The target was a DUF222 domain-containing protein from Micrococcales.

Target sequence: MPTFEDPSRDADELAEAARGLAYATRQIESPEDTYEVLGSLHLTLSRIKQGLQQLAAWHDRRASFAATDDGDRVAGHDHTVKAGGWLMIAAASTEQVVQLVMKAHSENGRIAWQPDSAPTRSAGLAEVLAEREAALDPELPASGHTNQSTGLTR

Starting nanobody, numbered sequentially rather than by an antibody scheme: QVQLVESGGGSVQAGGSLRLSCAASGVTISTLRLGWFRQAPGKQREFVAAILSSDGGTYYADSVKGRFTITRDNAKNTMYLQMDSLKPEDTAVYYCNAFDASSSSNGQSYWGQGTQVTVSS

Modelled complex:
């Protein structure tokens, strides 16, 4: 649940959600999920870019307040300027990633996923029951994806 | 519409000098954080120099300190990078950057298209 007020908590939740996505995308059972995942990734990366820009701005505003642990204000200021610089580069790089994900999402939206020809696909209850009925009477076709094309929809 | 346009890039021998310009339109640079970045082939973009919006101070990467000078001319809405004592490792595409660091913005930033600097040994 986003806090909108506690950036450390929101960043931790983002990291945990990213871990879940990294695991869930190892094996995708429903091809239609890929379109929604790419759309959500586009939005996520755009929001991360904004966060990087705002963190860079924060460092610029606070540079005069910085010091190192041993009280060196010149070095602290220098570190703050450099951190802001890396964050600006990171934001620009993230924009390039956003553009690439948008292109992948556009191509993905043009795909009509074809059914797997193997008979071991996951099936709903109705399809399982139809397969049981076909096994009792081997001359009857199974559900509507036997010799007929069954297209996937987005 | 905001544009930053770099110019002044080119080829020079080691020890030479170049002056890069970055002309801004659609935005007034006097209140922005201003900066120069560079990217050598096959390397990631790196910080070169900045003028901070908070105190107007100038800051430089260690590799260019003492050789490069960032300045601005608010009347011409233009920032500059004077590059002296150039070395082959300064060869890169140089990008200017302007950035609104105010708390009332989203950290809006603008980048130029880049200008090539080549330093031959």
């Amino acid at each position: 649940m986003p806090t909108f007020e506690d950036p450390s908590r929101d960043a931790d939740e983002l990291a945990e959600a990213a871990r879940g996505l990294a695991y869930a995308t190892r094996q995708i059972e429903s091809p239609e999920d890929t379109y929604e995942v790419l759309g959500s990734l586009h939005l996520t990366l755009s929001r991360i870019k904004q966060g990087l820009q705002q963190l860079a701005a924060w460092h610029d505003r606070r540079a005069s307040f910085a010091a190192t642990d041993d009280g060196d204000r010149v070095a602290g200021h220098d570190h703050t300027v450099k951190a802001g610089g890396w964050l600006m580069i990171a934001a620009a790089s993230t924009e390039q990633v956003v553009q690439l994900v948008m292109k992948a999402h556009s191509e993905n939206g043009r795909i009509a996923w074809q059914p797997d020809s193997a008979p071991t696909r996951s099936a709903g209850l109705a399809e399982v029951l139809a397969e049981r009925e076909a096994a009792l009477d081997p001359e009857l076709p199974a559900s509507g994806h036997t010799n007929q094309s069954t297209g996937l929809t987005r | 519409q905001v544009q930053l346009v770099e110019s002044g890039g080119g080829s020079v021998q080691a020890g030479g000098s170049l002056r890069l310009s970055c002309a801004a339109s659609g935005v007034t640079i006097s209140t922005l954080r201003l900066g120069w970045f560079r990217q050598a082939p096959g390397k990631q973009r790196e910080f070169v120099a900045a003028i901070l919006s908070s105190d107007g101070g100038t800051y430089y990467a260690d590799s260019v300190k003492g050789r490069f000078t960032i300045t601005r001319d608010n009347a011409k809405n233009t920032m500059y990078l004077q590059m002296d004592s150039l070395k082959p490792e300064d060869t890169a595409v140089y990008y200017c950057n302007a950035f609104d660091a105010s708390s009332s913005s989203n950290g809006q930033s603008y980048w130029g298209q880049g200008t090539q600097v080549t330093v031959s040994s």

All structures and binding effects described here were predicted by computation, and none was measured.

## Design 1: position 102

In the starting nanobody, the first template, serine 102 was changed to threonine. This CDR3 residue had only grazed target Arg61. With this change, the predicted interaction was essentially undisturbed. Thr102 made the same marginal contact, so its extra methyl group apparently added little. The template was kept.

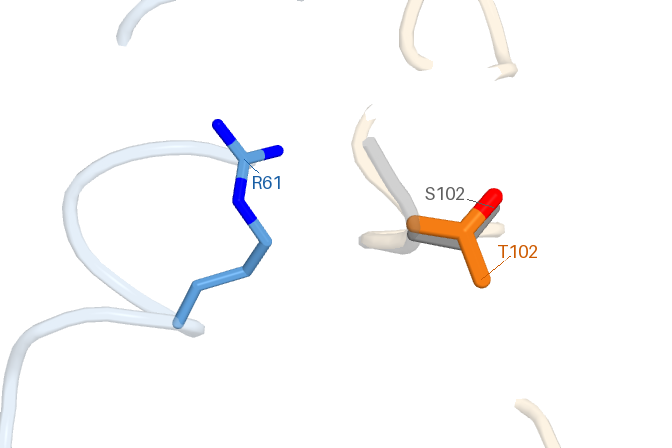
Serine 102 to threonine near target Arg61, with the old side chain gray, the new one orange and target residues blue. The close-ups each come from a single predicted structure, whose polar contacts are dashed; the discussion ignores those that don't recur across predictions.

## Design 2: positions 52 and 53

In CDR2, leucine 52 was changed to alanine and serine 53 to asparagine. Leu52 had packed against target Val81, and Ser53 had hydrogen-bonded to target Asp60. Against the template, the pair was predicted to lose on binding and was dropped. Neither new residue held a steady contact, and the nanobody shifted, trading contacts elsewhere. Losing two neighboring supports probably unsettled it, although their contributions could not be separated.

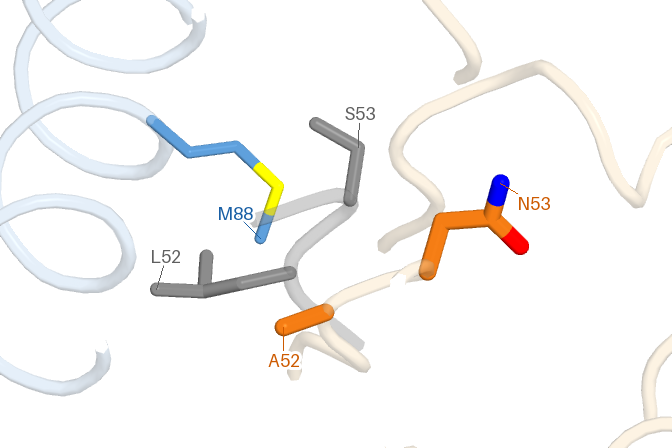
Leucine 52 to alanine and serine 53 to asparagine, with the old binder laid onto the new pose and target Met88 drawn.

## Design 3: positions 103 and 106

In CDR3, serine 103 and asparagine 106 were each changed to tyrosine. They had rested against target Arg61 and Gln50, respectively. Put simply, this binder was expected to stick about as tightly as before. Both tyrosines preserved those contacts, while Tyr106 also reached target Gln54 and formed a backbone hydrogen bond to target Gln53. The added contacts brought no evident advantage, and the template stood.

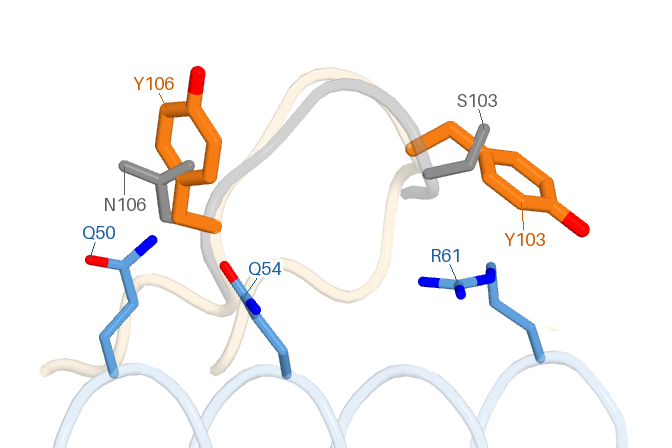
Serine 103 and asparagine 106 to tyrosine, with target Gln50, Gln54 and Arg61.

## Design 4: positions 54 and 103

Serine 54 in CDR2 was changed to asparagine, and serine 103 to arginine. Ser54 had brushed target Asp60, and Ser103 had packed against target Arg61. The predicted effect on binding was neutral, and neither change was retained. Asn54 lightly touched target Asp60, Arg61 and Ser64. Arg103 still packed against target Arg61 despite their like charges, perhaps because water screened the repulsion.

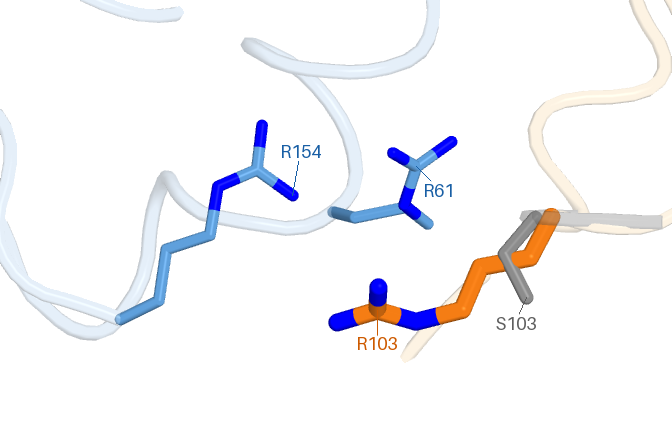
Serine 103 to arginine, with target Arg61 and Arg154.

## Design 5: position 107

Glycine 107 in CDR3, whose backbone had hydrogen-bonded to target Gln53, was changed to arginine. As far as predicted binding went, this was severely detrimental, and it was discarded. No reliable bound arrangement emerged. A long, charged side chain may not have fitted where the loop ran close to the target helix.

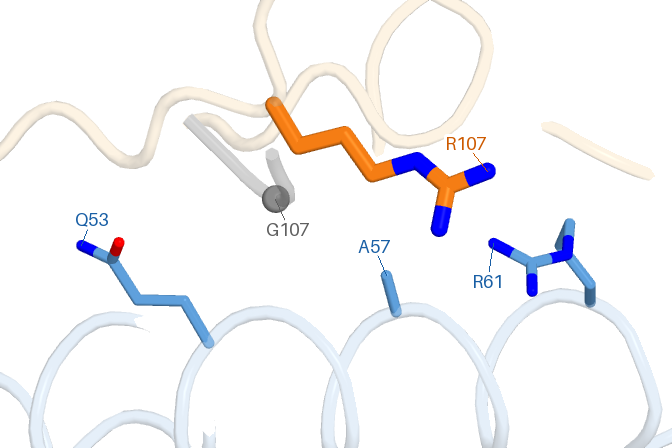
Glycine 107 to arginine, with target Gln53, Ala57 and Arg61.

## Design 6: position 53

Serine 53, a hydrogen-bond partner of target Asp60, was changed to threonine. The modelled interaction remained about as strong, and serine was kept. Thr53 only skimmed target Asp60, and binder Arg33 lost its hydrogen bond to the backbone of target Val81. Neither bond therefore seemed indispensable.

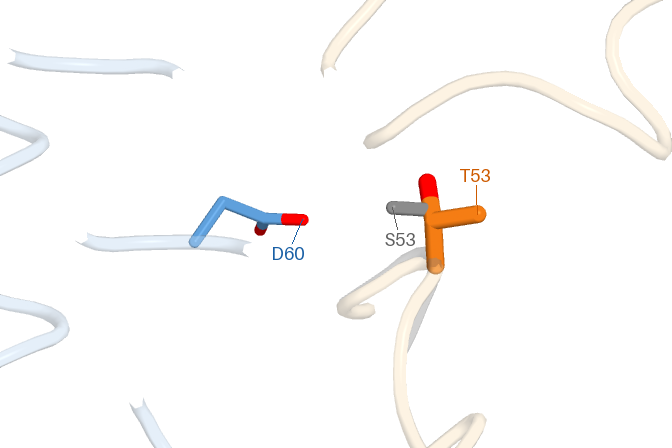
Serine 53 to threonine, beside target Asp60.

## Design 7: position 52

Leucine 52, which had lain against target Val81, was changed to aspartate. Relative to the template, this was predicted to lose on binding and was set aside. The nanobody could not be placed with confidence. A carboxylate probably made a poor neighbor for the hydrophobic valine and may also have been repelled by target Asp60.

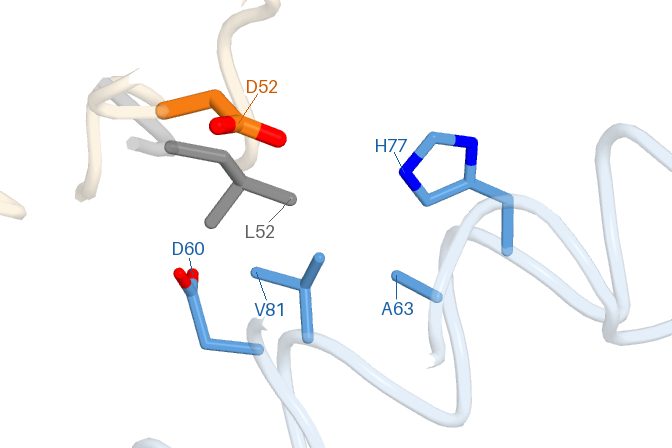
Leucine 52 to aspartate, with target Asp60, Ala63, His77 and Val81.

## Design 8: positions 54 and 106

Serine 54 was changed to proline and asparagine 106 to serine. The former had grazed target Asp60, and the latter had packed against target Gln50. In short, the binder was expected to stick less tightly, and the template was kept. The bound arrangement was uncertain, so contacts offered no explanation. Proline may have distorted CDR2 by restricting its backbone, but neither change was tested alone.

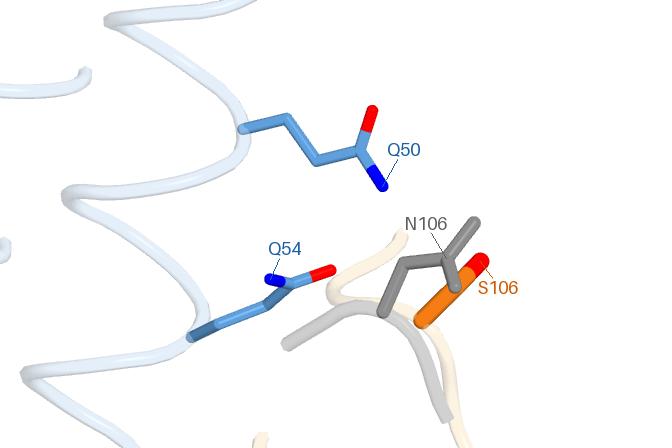
Asparagine 106 to serine, with target Gln50 and Gln54.

## Design 9: positions 52 and 101

Leucine 52 was changed to phenylalanine, and alanine 101 in CDR3 to serine. Leu52 had contacted target Val81, while Ala101 had packed against target Ala57 and Asp60 and made a backbone hydrogen bond to target Arg61. The computed effect on binding was neutral, and the pair was not adopted.

Ser101 preserved the alanine's contacts, and Phe52 spanned target Asp60 and Val81. Binder Ser53 and Arg33 lost their hydrogen bonds to target Asp60 and Val81, respectively, so gains and losses may have cancelled.

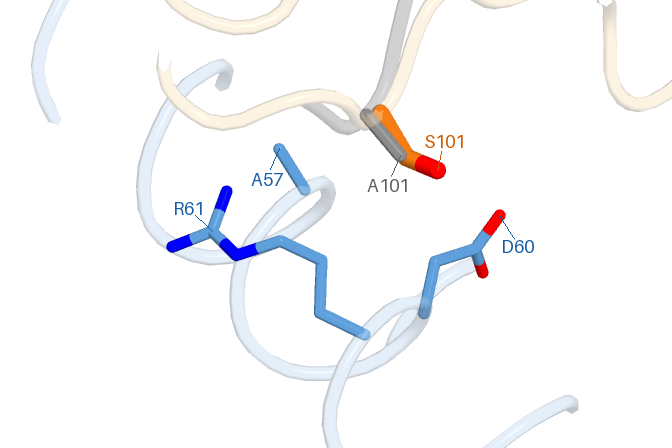
Alanine 101 to serine, with target Ala57, Asp60 and Arg61.

## Design 10: positions 53 and 101

Serine 53 was changed to tyrosine and alanine 101 to arginine. Both had contacted target Asp60, and Ala101 had also touched target Ala57 and Arg61. For predicted binding, the pair was highly detrimental and was abandoned. No dependable model of the complex was obtained. Either large side chain could have crowded the space around target Asp60.

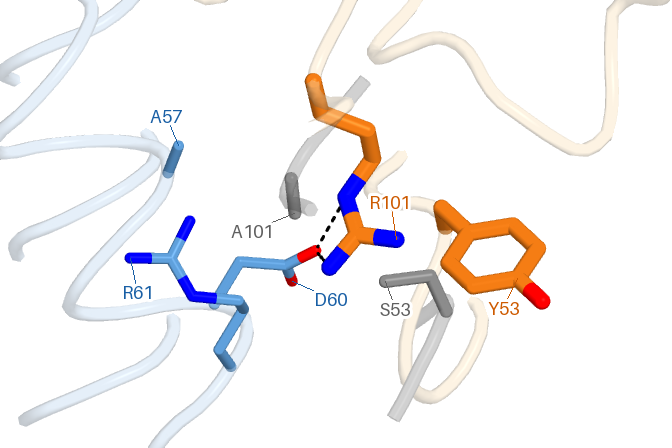
Alanine 101 to arginine and serine 53 to tyrosine, with target Ala57, Asp60 and Arg61.

## Design 11: position 101

Alanine 101, which had sat against target Ala57, Asp60 and Arg61, was changed to serine on its own. Due to this change, the predicted interaction was reinforced, and the design became the template. Ser101 kept the packing and backbone hydrogen bond and added a hydrogen bond to target Asp60. Its hydroxyl probably supplied a partner for the carboxylate with little extra bulk. That bond had been absent in design 9, suggesting that Phe52 had masked the benefit.

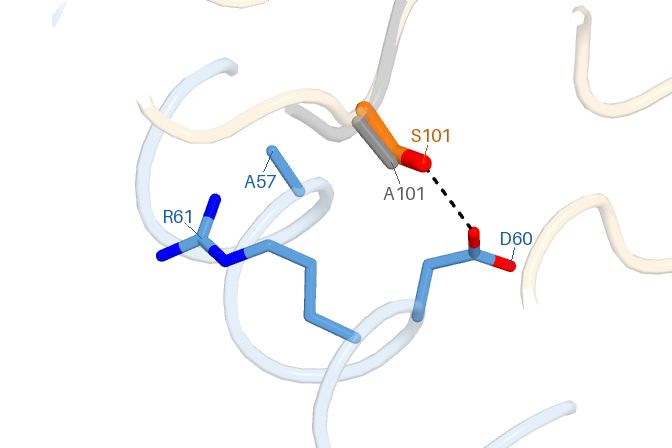
Alanine 101 to serine, with target Ala57, Asp60 and Arg61.

## Design 12: positions 99 and 107

In CDR3, phenylalanine 99 was changed to methionine and glycine 107 to serine. Phe99 had packed against target Ala56, Ala57 and Met88, and the Gly107 backbone had bonded to target Gln53. Against the template, the pair was predicted to win on binding, and both changes were carried forward.

Met99 covered the same hydrophobic patch, Ser107 packed against target Gln53 and Gln54, and binder Asn97 gained contact with target Met88. Binder Asn106 lost a backbone hydrogen bond to target Gln53. Flexible methionine and compact serine may have let the loop settle more closely, but neither could be credited individually.

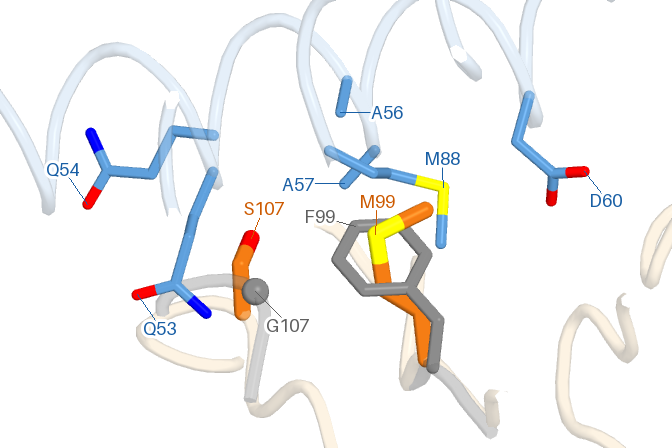
Phenylalanine 99 to methionine and glycine 107 to serine, with target Gln53, Gln54, Ala56, Ala57, Asp60 and Met88.

## Design 13: position 106

Asparagine 106, now only brushing target Gln50 and Gln54, was changed to aspartate. Put simply, the binder was expected to hold on much as before, and the change was not kept. Asp106 lightly touched those glutamines and target Gln53, to which binder Ser107 gained a backbone hydrogen bond. The new charge was probably too peripheral to matter.

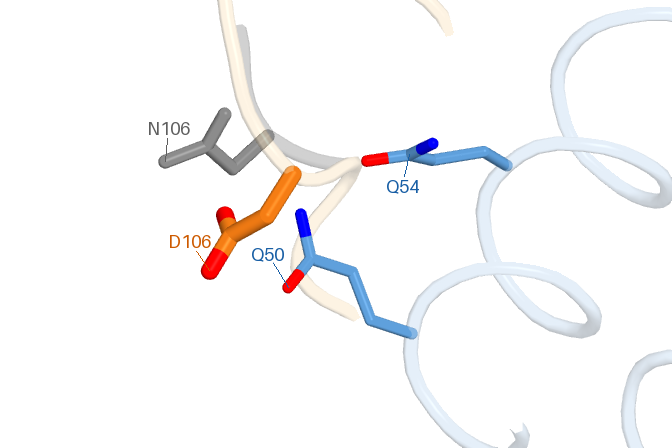
Asparagine 106 to aspartate, near target Gln50 and Gln54.

## Design 14: position 106

Asparagine 106, in loose contact with target Gln50 and Gln54, was changed to leucine. The modelled effect on binding was neutral, leaving the template in place. Leu106 made no persistent contact with the target, suggesting that this side chain contributed little.

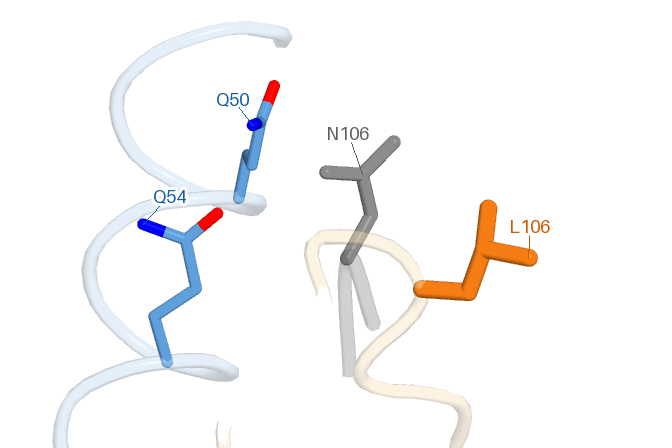
Asparagine 106 to leucine, near target Gln50 and Gln54.

## Design 15: position 33

Arginine 33 in CDR1 was changed to serine. It had packed against target Asp60 and Met88 and formed a salt bridge with the aspartate. In terms of predicted binding, this was strongly detrimental, and arginine was retained. The variant had no well-defined placement on the target. Serine removed both reach and charge, so the loss could have reflected packing as well as electrostatics.

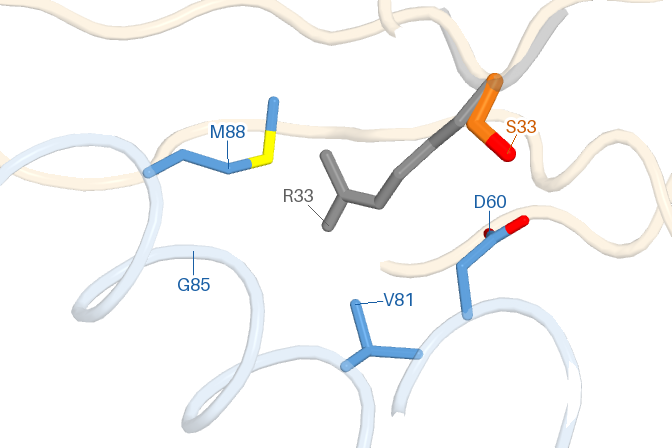
Arginine 33 to serine, with the variant laid onto the earlier pose and target Asp60, Val81, Gly85 and Met88 drawn.

## Design 16: position 52

Leucine 52, still resting on target Val81, was changed to tyrosine. Due to this change, the predicted interaction was greatly undermined, and the template stood. Tyr52 packed against target Ala63 and Val81, but binder Ser53 lost its hydrogen bond to target Asp60, and framework Trp111 lost contact with target Met88. The hydroxyl-tipped ring may have been too long, although the contacts did not fully explain the contrast with phenylalanine, tested in a different background.

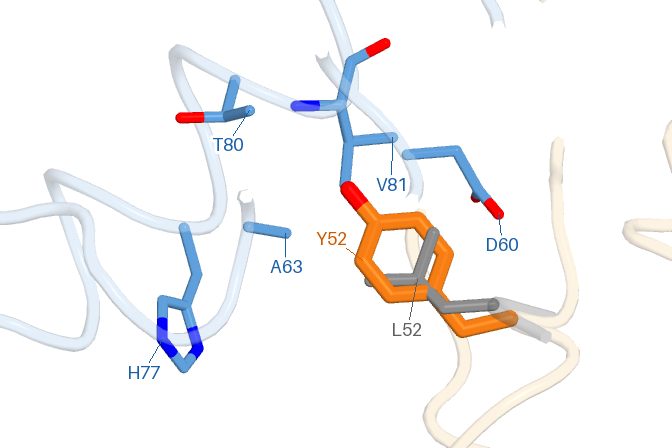
Leucine 52 to tyrosine, with target Asp60, Ala63, His77, Thr80 and Val81.

## Design 17: position 101

Serine 101 was changed to methionine. It had packed against target Ala57 and Asp60 and hydrogen-bonded to target Asp60 and Arg61. Compared with the template, this was predicted to lose heavily on binding and was discarded. Met101 kept the packing but neither hydrogen bond. Binder Ser53, Phe47 and Asn97 also lost contacts with target Asp60, Val81 and Met88, respectively, suggesting that the longer side chain disturbed the wider interface.

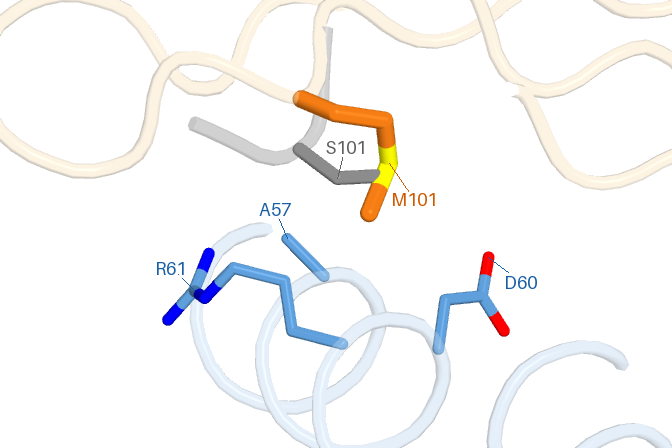
Serine 101 to methionine, with target Ala57, Asp60 and Arg61.

## Design 18: positions 52 and 103

Leucine 52 was changed to threonine and serine 103 to proline. Leu52 had packed against target Val81, while Ser103 by now only grazed target Arg61. Put simply, the pair was expected to make the binder stick more tightly, and both changes were kept.

Thr52 lightly touched target Asp60, Ala63 and Val81, and Pro103 packed against target Arg61. Binder Phe47 gained contact with target Lys82, and Ser107 a backbone hydrogen bond to target Gln53. Binder Arg33 lost its salt bridge but kept its packing, and Tyr59 lost a hydrogen bond to target His77. Proline may have stiffened CDR3 while threonine eased crowding, but their effects were not isolated.

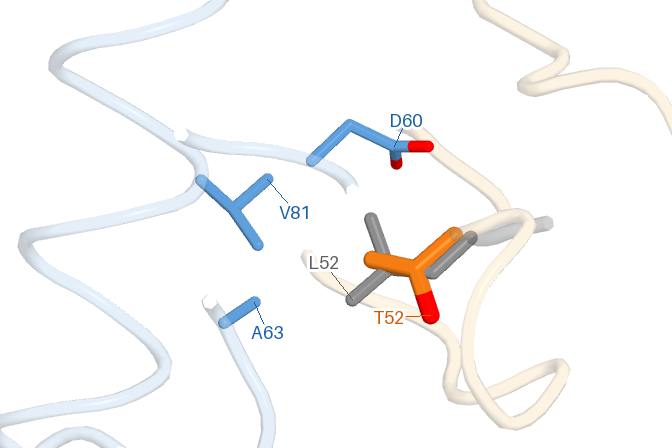
Leucine 52 to threonine, with target Asp60, Ala63 and Val81.

## The resulting nanobody and its interface

Design 18 was the best overall, with a confidently modelled interface and far better predicted binding than the start. It carried Thr52, Met99, Ser101, Pro103 and Ser107.

Final sequence: QVQLVESGGGSVQAGGSLRLSCAASGVTISTLRLGWFRQAPGKQREFVAAITSSDGGTYYADSVKGRFTITRDNAKNTMYLQMDSLKPEDTAVYYCNAMDSSPSSNSQSYWGQGTQVTVSS

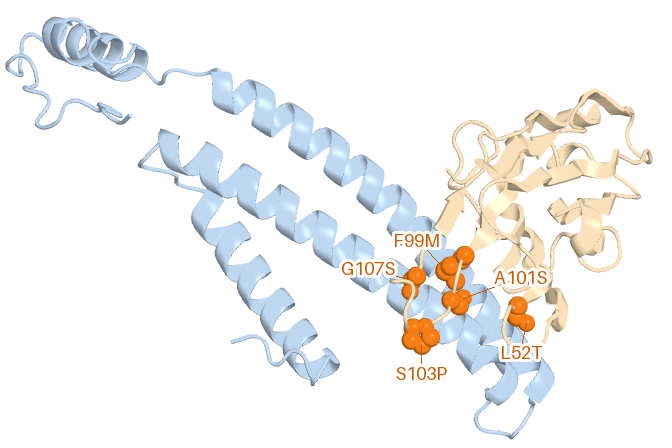
The final complex, with the target pale blue, the binder pale orange and side chains that differed from the start as orange spheres.

On this helical target, the predictions favored hydrophobic packing beside a closely fitted polar site. Binder Phe37, Phe47, Tyr59, Met99 and Trp111 together covered target Ala56, Ala57, Val81, Gly85, Met88, Ile89 and Ala92, and binder Asp62 paired with target Lys82. Of these binder positions, only 99 was varied. Around target Asp60, the predictions favored the long Arg33 side chain, even without its salt bridge, and small hydroxyl-bearing residues at binder positions 53 and especially 101.

Compact, uncharged Thr52 and Ser107 were favored, as were Met99 and Pro103, though each only as part of a pair. Binder positions 102, 103 and 106 appeared comparatively tolerant. The predictions argued against shortening Arg33 to serine, placing aspartate or tyrosine at 52, or putting long side chains at 101 or 107.